Mutating a minibinder against a DUF2271 domain

The surface this binder covers is an exposed strand edge and the largely hydrophobic patch beside it, with loops around the rim. It belongs to a DUF2271 domain-containing protein from an Anaerolineae bacterium. The 66-residue minibinder lays its first strand along that edge, with further strands and its second helix alongside. All structures and binding changes here come from computer prediction, with no lab measurement.

Target sequence: MGYDLDATELKVGGTLSLTLYWKALGEMDTSYTVFVHILDGENRIWGQRDSPPGDGTLPTTGWLPGEVIADHYDVSIQPDAPPGLYVIEIGMYQAETGQRLPIINRKGQVVGDRVLLGEVTVQR

Starting binder: SPSRFLLIAVIEDAGNKNFYIFDDGEEKYLIEAESVEEARRELEKMEELSEEVREAMLDVLDLIAQ

Computed backbone of the complex, before any changes:
């Protein structure tokens, strides 16, 4: 299930701007890389940005419990992307293994390995 | 370690509204607001939020307002 982000329209070759705010709940021993994907209805990537937080200046290993980390991304959409509906996909992974960080609900259960924020319209 | 961080995503619509999105693995929450002050008022109306989530969203809004 995704959100319909009605007011957000992007042009092919344009840029999606978003800021991710991470509230640290505990310390981490592993430095994770954030991915931001713009996916079509067939799960193909038409925009992608991968970076450790803060363009590498705010590694997850330095986060302190209670801290909020502001982590900005500009994601370019390929100029040949077909017009239509796309979904913004976010997650973290360990670059050395490619293993994604699981999403854990309030009951401690693994429910996925990515967050789907919502739908955006891409126009010519 | 269990529970490492909470994510609140803000999508910026230049010169208009911001979208504040939170997903706790069970539910997703969305606020559309033109200002931090408006976002706080909308947050107050969301009675279903756990205290942990509400605190995290308020911390984010406080940071943005700085």
């Amino acid at each position: 299930m995704g959100y319909d982000l009605d007011a957000t329209e992007l042009k092919v070759g344009g840029t999606l701007s978003l800021t991710l705010y991470w509230k640290a709940l505990g310390e981490m021993d592993t430095s994770y890389t954030v991915f931001v994907h713009i996916l079509d209805g067939e799960n193909r990537i038409w925009g992608q940005r991968d970076s450790p937080p803060g363009d590498g200046t705010l590694p997850t290993t330095g986060w302190l419990p209670g801290e909020v980390i502001a982590d900005h991304y500009d994601v370019s959409i390929q100029p040949d992307a077909p017009p239509g509906l796309y979904v913004i996909e976010i997650g973290m992974y360990q670059a050395e293994t490619g293993q994604r960080l699981p999403i854990i609900n309030r009951k401690g259960q693994v429910v996925g390995d990515r967050v789907l924020l919502g739908e955006v319209t891409v126009q010519r | 370690s269990p529970s490492r961080f909470l994510l609140i995503a803000v999508i910026e619509d230049a010169g208009n509204k911001n979208f504040y999105i939170f997903d706790d693995g069970e539910e997703k929450y969305l606020i559309e607001a033109e200002s931090v002050e408006e976002a706080r008022r909308e947050l107050e109306k969301m009675e279903e939020l756990s205290e942990e989530v509400r605190e995290a969203m308020l911390d984010v809004l406080d940071l943005i307002a700085q």

Each round mutates the parent sequence, meaning the best design so far, and is compared with it. All mutations are in the binder.

Round 1 introduces I11Y and G25N, and the predicted verdict for binding is a large impairment. On the first strand, I11 only grazes the target around L18 and I88, whereas tyrosine rests against both. In a loop, N25 settles against target I103, which glycine only brushed. Meanwhile binder R4 loses its hydrogen bond to target Y32, and binder F5 and L6 lose contact with target W63 and L25, respectively. The larger side chains may disturb the overall fit, but neither can be blamed separately.

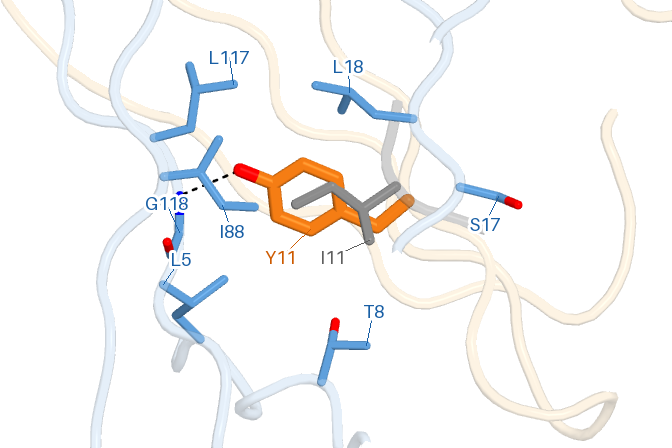
I11Y near target L18, I88 and L117, with the old side chain gray, the new one orange and target residues blue. Each close-up shows one of several predicted models, with close polar atoms joined by dashes; a bond that most other predictions lack is treated as absent in the text.

Round 2 combines F5W with E55Q, and predicted binding heads sharply downward. F5, on the first strand, sits among target W22, M28, W63, M92 and L101, a greasy environment suited to an aromatic ring. E55, on the second helix, lightly touches target K23. The variant cannot be placed reliably, so extra ring bulk and the loss of a negative charge near lysine are only possible explanations.

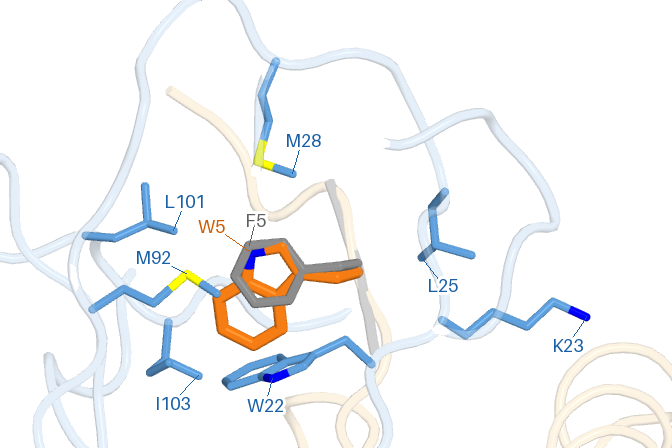
F5W among target W22, M28, M92 and L101.

Round 3 makes E12S and A56K, which are predicted to be very harmful to binding. E12, on the first strand, skims target S17, T19 and H72, while helix residue A56 lies against target K23. No dependable complex emerges. Placing one lysine beside another could cause crowding and repulsion, although the serine may also contribute.

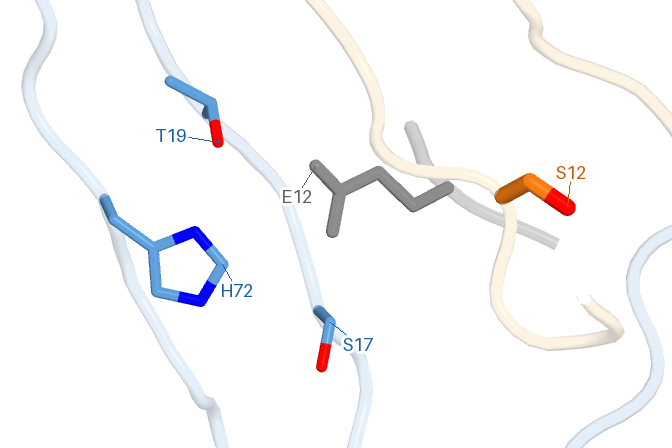
E12S near target S17, T19 and H72, with the variant laid onto the earlier design's pose.

Round 4 takes F5W alone, and the computed binding outlook is negative. Tryptophan keeps target W22 and L101 but gives up M28, W63 and M92. Next door, binder R4 loses its contacts with target M28 and Y32. A few gains further along the strand do not compensate, suggesting that the larger ring fits less well in this particular parent.

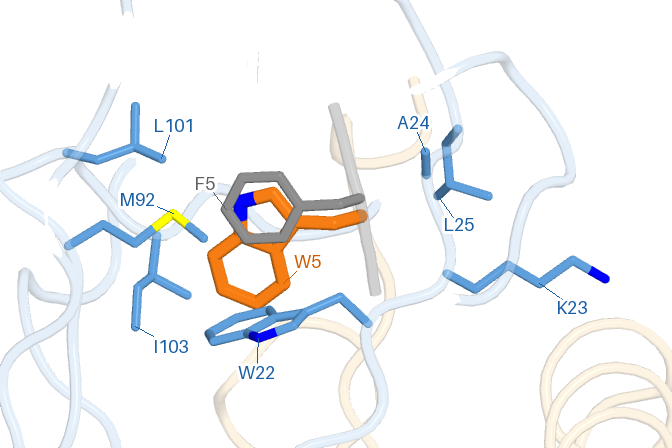
F5W beside target W22, M92 and L101.

If S1A and D24S go in together, as in round 5, binding is expected to be badly impaired. S1, at the binder's tip, has no lasting target contact, but loop residue D24 forms a salt bridge with target R106. The variant's position is uncertain. Serine cannot replace that charge pairing, making D24S the likelier cause, though it is not tested alone.

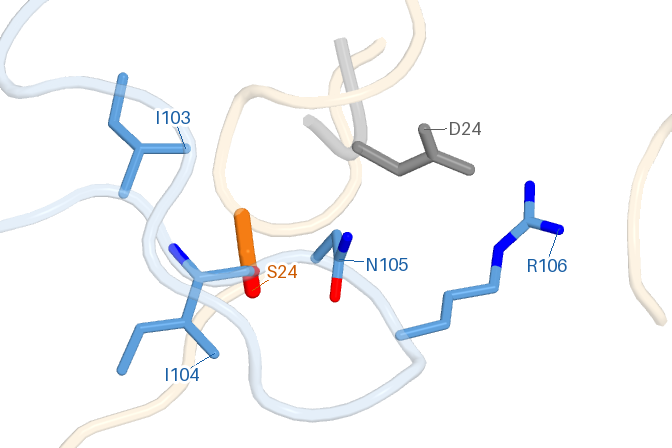
D24S near target N105 and R106, with the variant laid onto the earlier design's pose.

Round 6 is L63Y, and the predicted direction for binding is steeply down. Leucine on the second helix covers target Y21 and V68. Tyrosine keeps both and reaches A70, but binder R4 loses target M28 and Y32. The contacts do not clearly explain so large a drop. Perhaps the site favors leucine's compact, nonpolar shape.

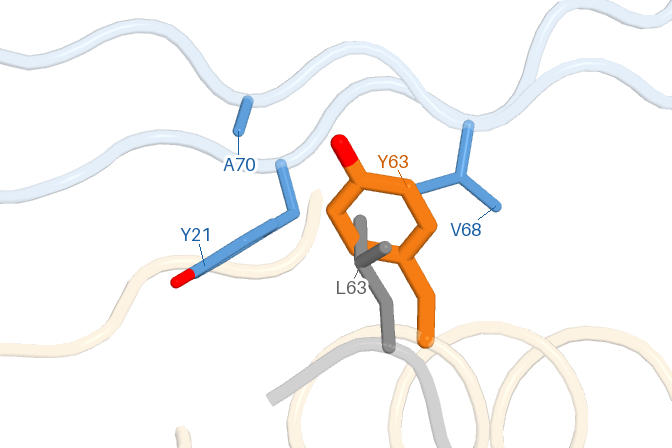
L63Y against target Y21, V68 and A70.

For predicted binding, E27P in round 7 is highly beneficial. Glutamate on the third strand has no steady partner, and proline only brushes target Y3 and L116. The larger changes are elsewhere: binder I11 now rests on target L18, binder Y20 on target L117, and binder F22 on target V115. Binder F19 leaves target L5 and A7, and binder R4 loses its bond to target Y32. Proline restricts the backbone, so it may reshape the sheet and present the second strand better to the hydrophobic patch. E27P joins the parent sequence.

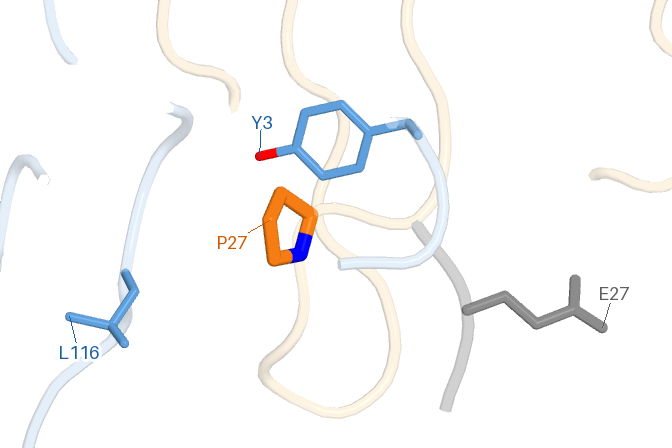
E27P near target Y3 and L116, with the old binder laid onto the new pose.

Round 8 tries P27V, with a strongly negative predicted outlook for binding. Valine makes a real contact with target L117, more than proline's glancing touches offer. Since both glutamate and valine fare worse, the advantage probably comes from proline's backbone geometry rather than simply from removing charge or adding hydrophobic surface. Proline stays.

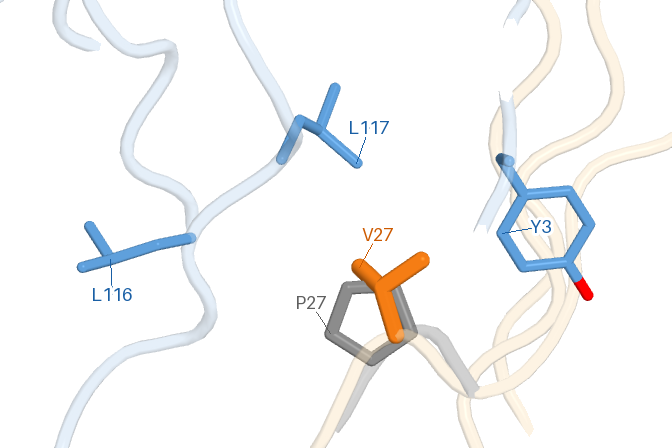
P27V near target Y3, L116 and L117.

With D13N in round 9, the predicted verdict is essentially no change in binding. Aspartate on the first strand hovers near target A7, T8 and E9. Asparagine can donate a hydrogen bond and makes one to the backbone of target A7, while elsewhere binder E52 loses a salt bridge to target R106. These changes may cancel, or both may matter little. The parent keeps D13.

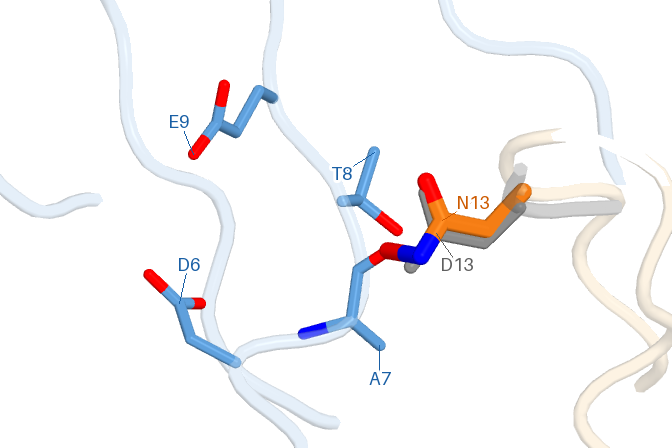
D13N beside target A7, T8 and E9.

Round 10 pairs F22Y with V60I, sending predicted binding far lower. On the second strand, tyrosine touches the same target V115 and L117 as phenylalanine. On the helix, isoleucine keeps target Y21 and adds V68, but binder L63 loses V68 and binder I11 loses target L18. A hydroxyl may be unwelcome on the hydrophobic patch, or the larger helix residue may displace its neighbor. The pair does not distinguish these possibilities.

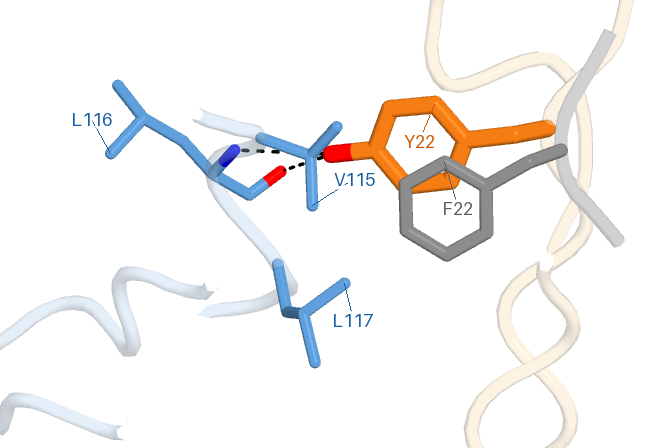
F22Y against target V115, L116 and L117.

Round 11's I8L is predicted to do serious harm to binding. I8 pairs with target Y21 through a backbone hydrogen bond, in the middle of the shared strand edge. With leucine, the complex cannot be modelled with confidence. Leucine has the same backbone groups, so the contact alone does not explain this. Isoleucine's branching close to the backbone favors strands and may help hold the edge in shape.

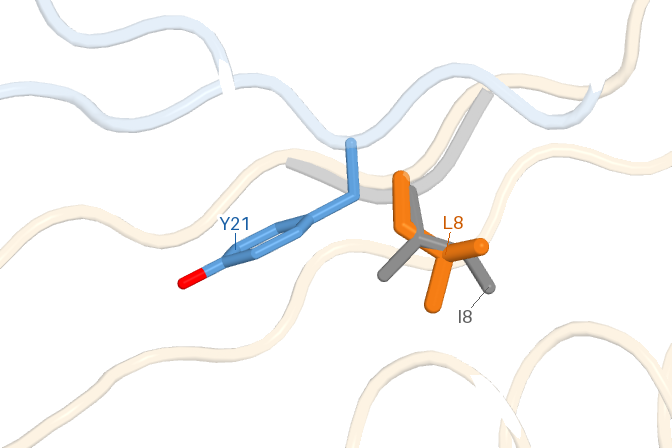
I8L beside target Y21.

For E32D in round 12, the computed binding outlook is about neutral. Glutamate on the third strand has no consistent target contact, and the shorter aspartate just grazes target L5. Keeping the charge at a peripheral position seems to change little. The salt bridge from binder E52 to target R106 disappears again, suggesting it is dispensable. The mutation is not kept.

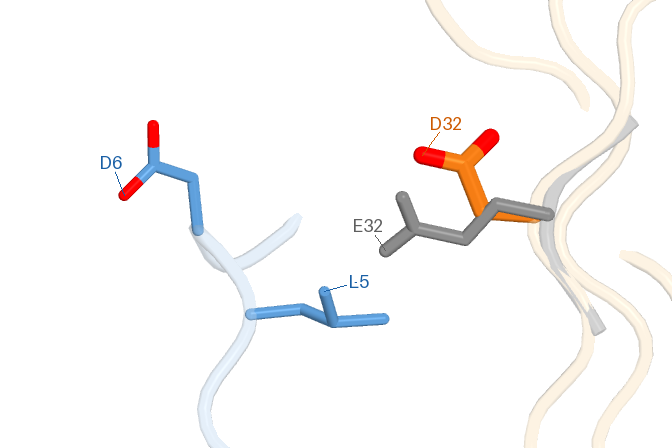
E32D near target L5 and D6.

If I11Q is introduced, as in round 13, predicted binding is impaired. Isoleucine now rests against target L18 and L117. Glutamine keeps L18, adds L16 and hydrogen-bonds to target T8, but lets go of L117. The new bond apparently does not repay the cost of putting a polar amide among leucines.

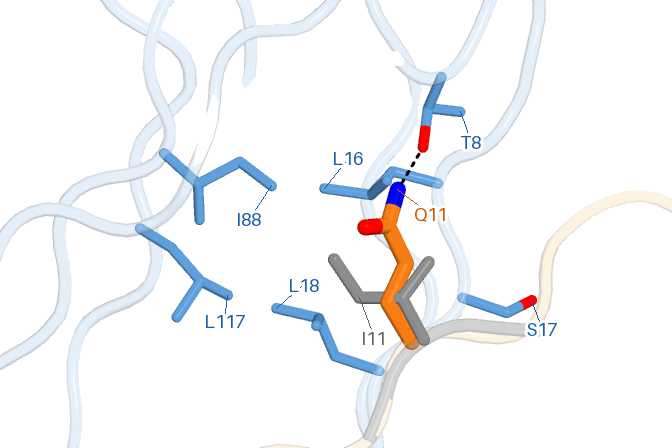
I11Q among target T8, L16, L18 and L117.

Round 14 combines F5W with E32S, and predicted binding moves upward. Tryptophan keeps target W22 and L101, trading M28 and M92 for I103. Position 32 has no steady target contact with either side chain. F5W alone was unfavorable in round 4, but that parent lacked P27. The ring may suit the altered fit, or serine may help indirectly, and neither mutation can take the credit alone. Both enter the parent sequence.

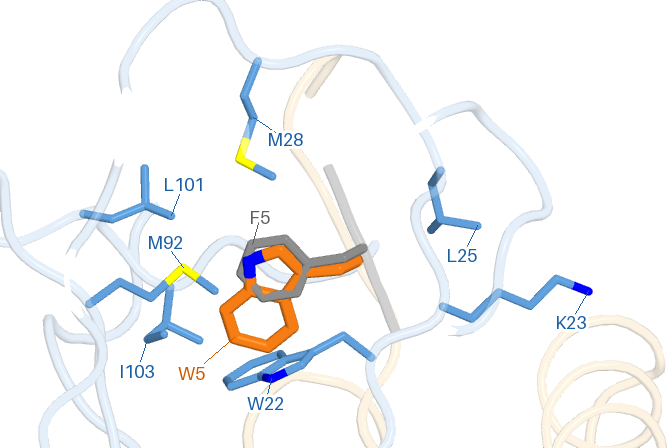
F5W among target W22, M28, M92, L101 and I103.

Round 15 makes L63N, which is expected to be very damaging to binding. Asparagine still touches target V68 but loses Y21, and binder L6 comes away from target L25. Together with the tyrosine result, this suggests the helix needs a medium-sized, nonpolar side chain here to cover the target's ring and valine.

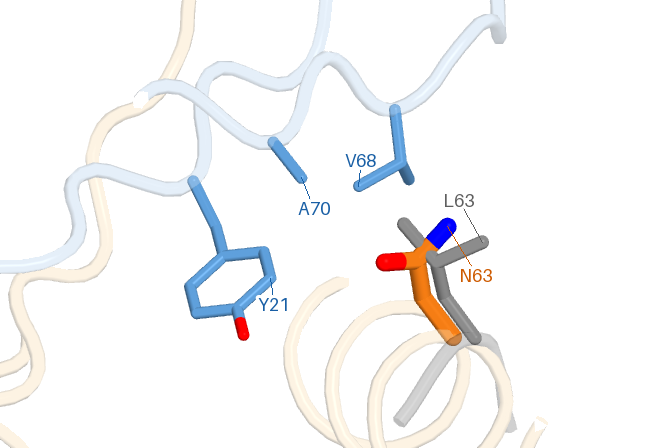
L63N near target Y21, V68 and A70.

Round 16 is P2D, and its predicted binding outlook is roughly neutral. Proline in the opening loop has no regular target partner, while aspartate forms a hydrogen bond with target Y32. An exposed bond at a flexible end competes with water, which may be why it adds so little. The parent retains P2.

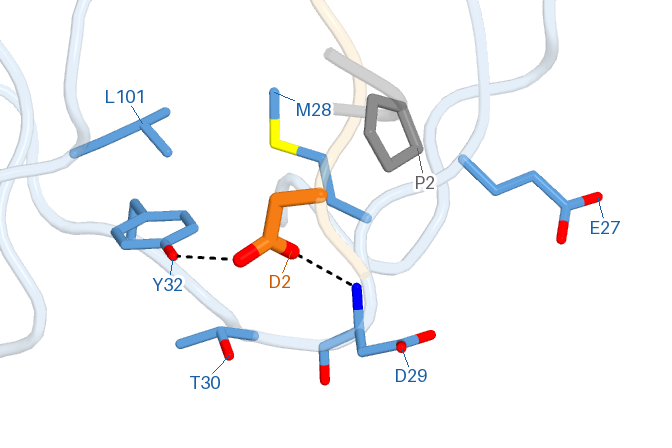
P2D near target T30 and Y32, with the old binder laid onto the new pose.

With L7A and D24F in round 17, the computed verdict for binding is a major impairment. L7, on the first strand, touches target L20 and W22, but alanine reaches only W22. F24 still lies against target N105 and R106, yet loses aspartate's salt bridge and its hydrogen bond to the R106 backbone. Binder W5 also loses target I103. Both reduced hydrophobic filling and the missing polar anchor could contribute.

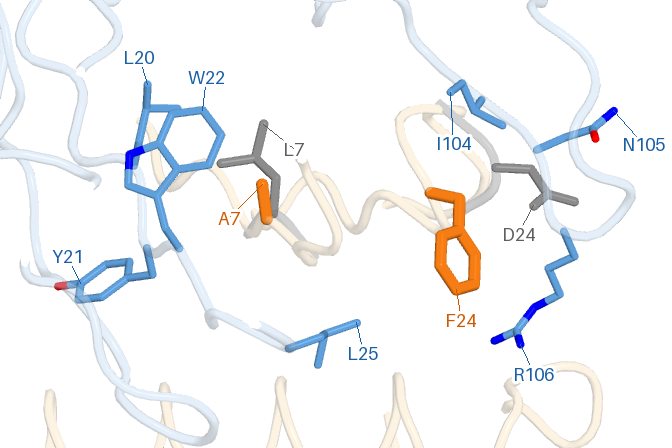
L7A and D24F, with target L20, W22, N105 and R106.

Round 18 brings L7D and I8T, and predicted binding falls steeply. The parent uses these positions to cover target L20 and W22 and to pair with the backbone of target Y21. The variant has no trustworthy placement. Burying aspartate against hydrophobic residues would be costly, and threonine keeps isoleucine's branching but is smaller and more polar. Their effects cannot be separated.

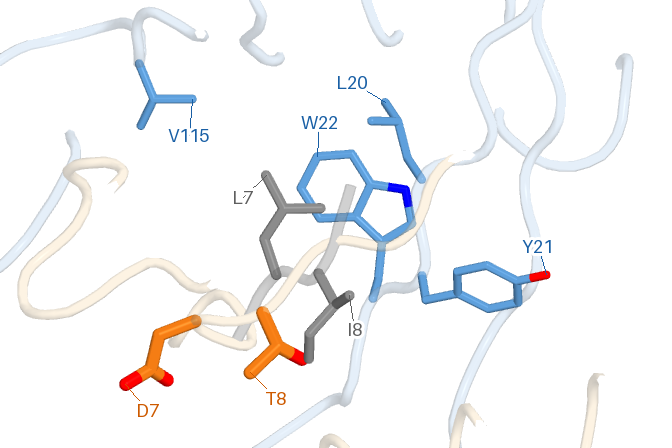
L7D and I8T near target L20, Y21 and W22, with the variant laid onto the earlier design's pose.

In round 19, A9L and D24S are predicted to be severely detrimental to binding. A9, on the first strand, sits in light contact with target L18, T19, L20 and L117, while D24 holds target R106. The complex is too uncertain to show new contacts. Leucine could overfill the space, and serine removes the charge that pairs with arginine. Every variant lacking D24 fares badly, but each also carries another mutation.

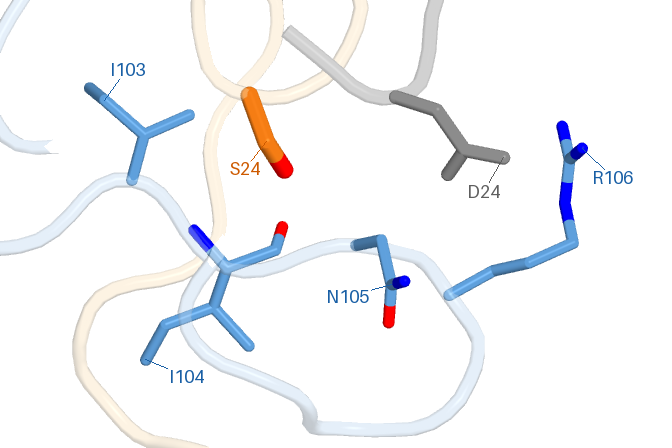
D24S near target I104, N105 and R106, with the variant laid onto the earlier design's pose.

The best design overall is the one from round 14, carrying F5W, E27P and E32S. Its predicted binding is far better than the starting binder's, and its interface is modelled with confidence.

Final binder: SPSRWLLIAVIEDAGNKNFYIFDDGEPKYLISAESVEEARRELEKMEELSEEVREAMLDVLDLIAQ

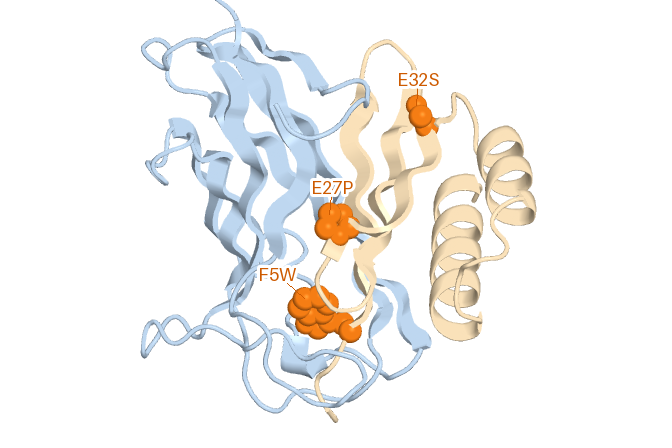
The final complex, with the target pale blue, the binder pale orange and side chains that differ from the start shown as orange spheres.

For this target, the predictions favor backbone pairing along the exposed edge, with binder R4, L6, I8 and V10 bonded to target L25, K23, Y21 and T19, respectively. Isoleucine is preferred over leucine at binder position 8. Beside that edge, they favor an aromatic at binder position 5 against target W22 and L101, leucine at 7 against target L20 and W22, and isoleucine at 11 against target L16 and L18. Tryptophan at 5 is supported only in company with P27 and S32.

On one flank, the favored design lays binder Y20 and F22 over target V115 and L117, apparently helped by proline at 27, while acidic D23 and D24 meet target R106. On the other, the helix covers target Y21 with nonpolar V60, L63 and I64, and meets target K23 with small A56 and acidic D59.

The predictions argue against polar replacements at binder positions 11 and 63, tyrosine at 63, and giving up P27. On the weaker evidence of paired mutations, they also discourage shrinking or charging L7, enlarging A9, removing D24 or putting a positive charge beside target K23. Extra hydrogen bonds at the rim, from binder positions 2 or 13, bring no clear predicted gain.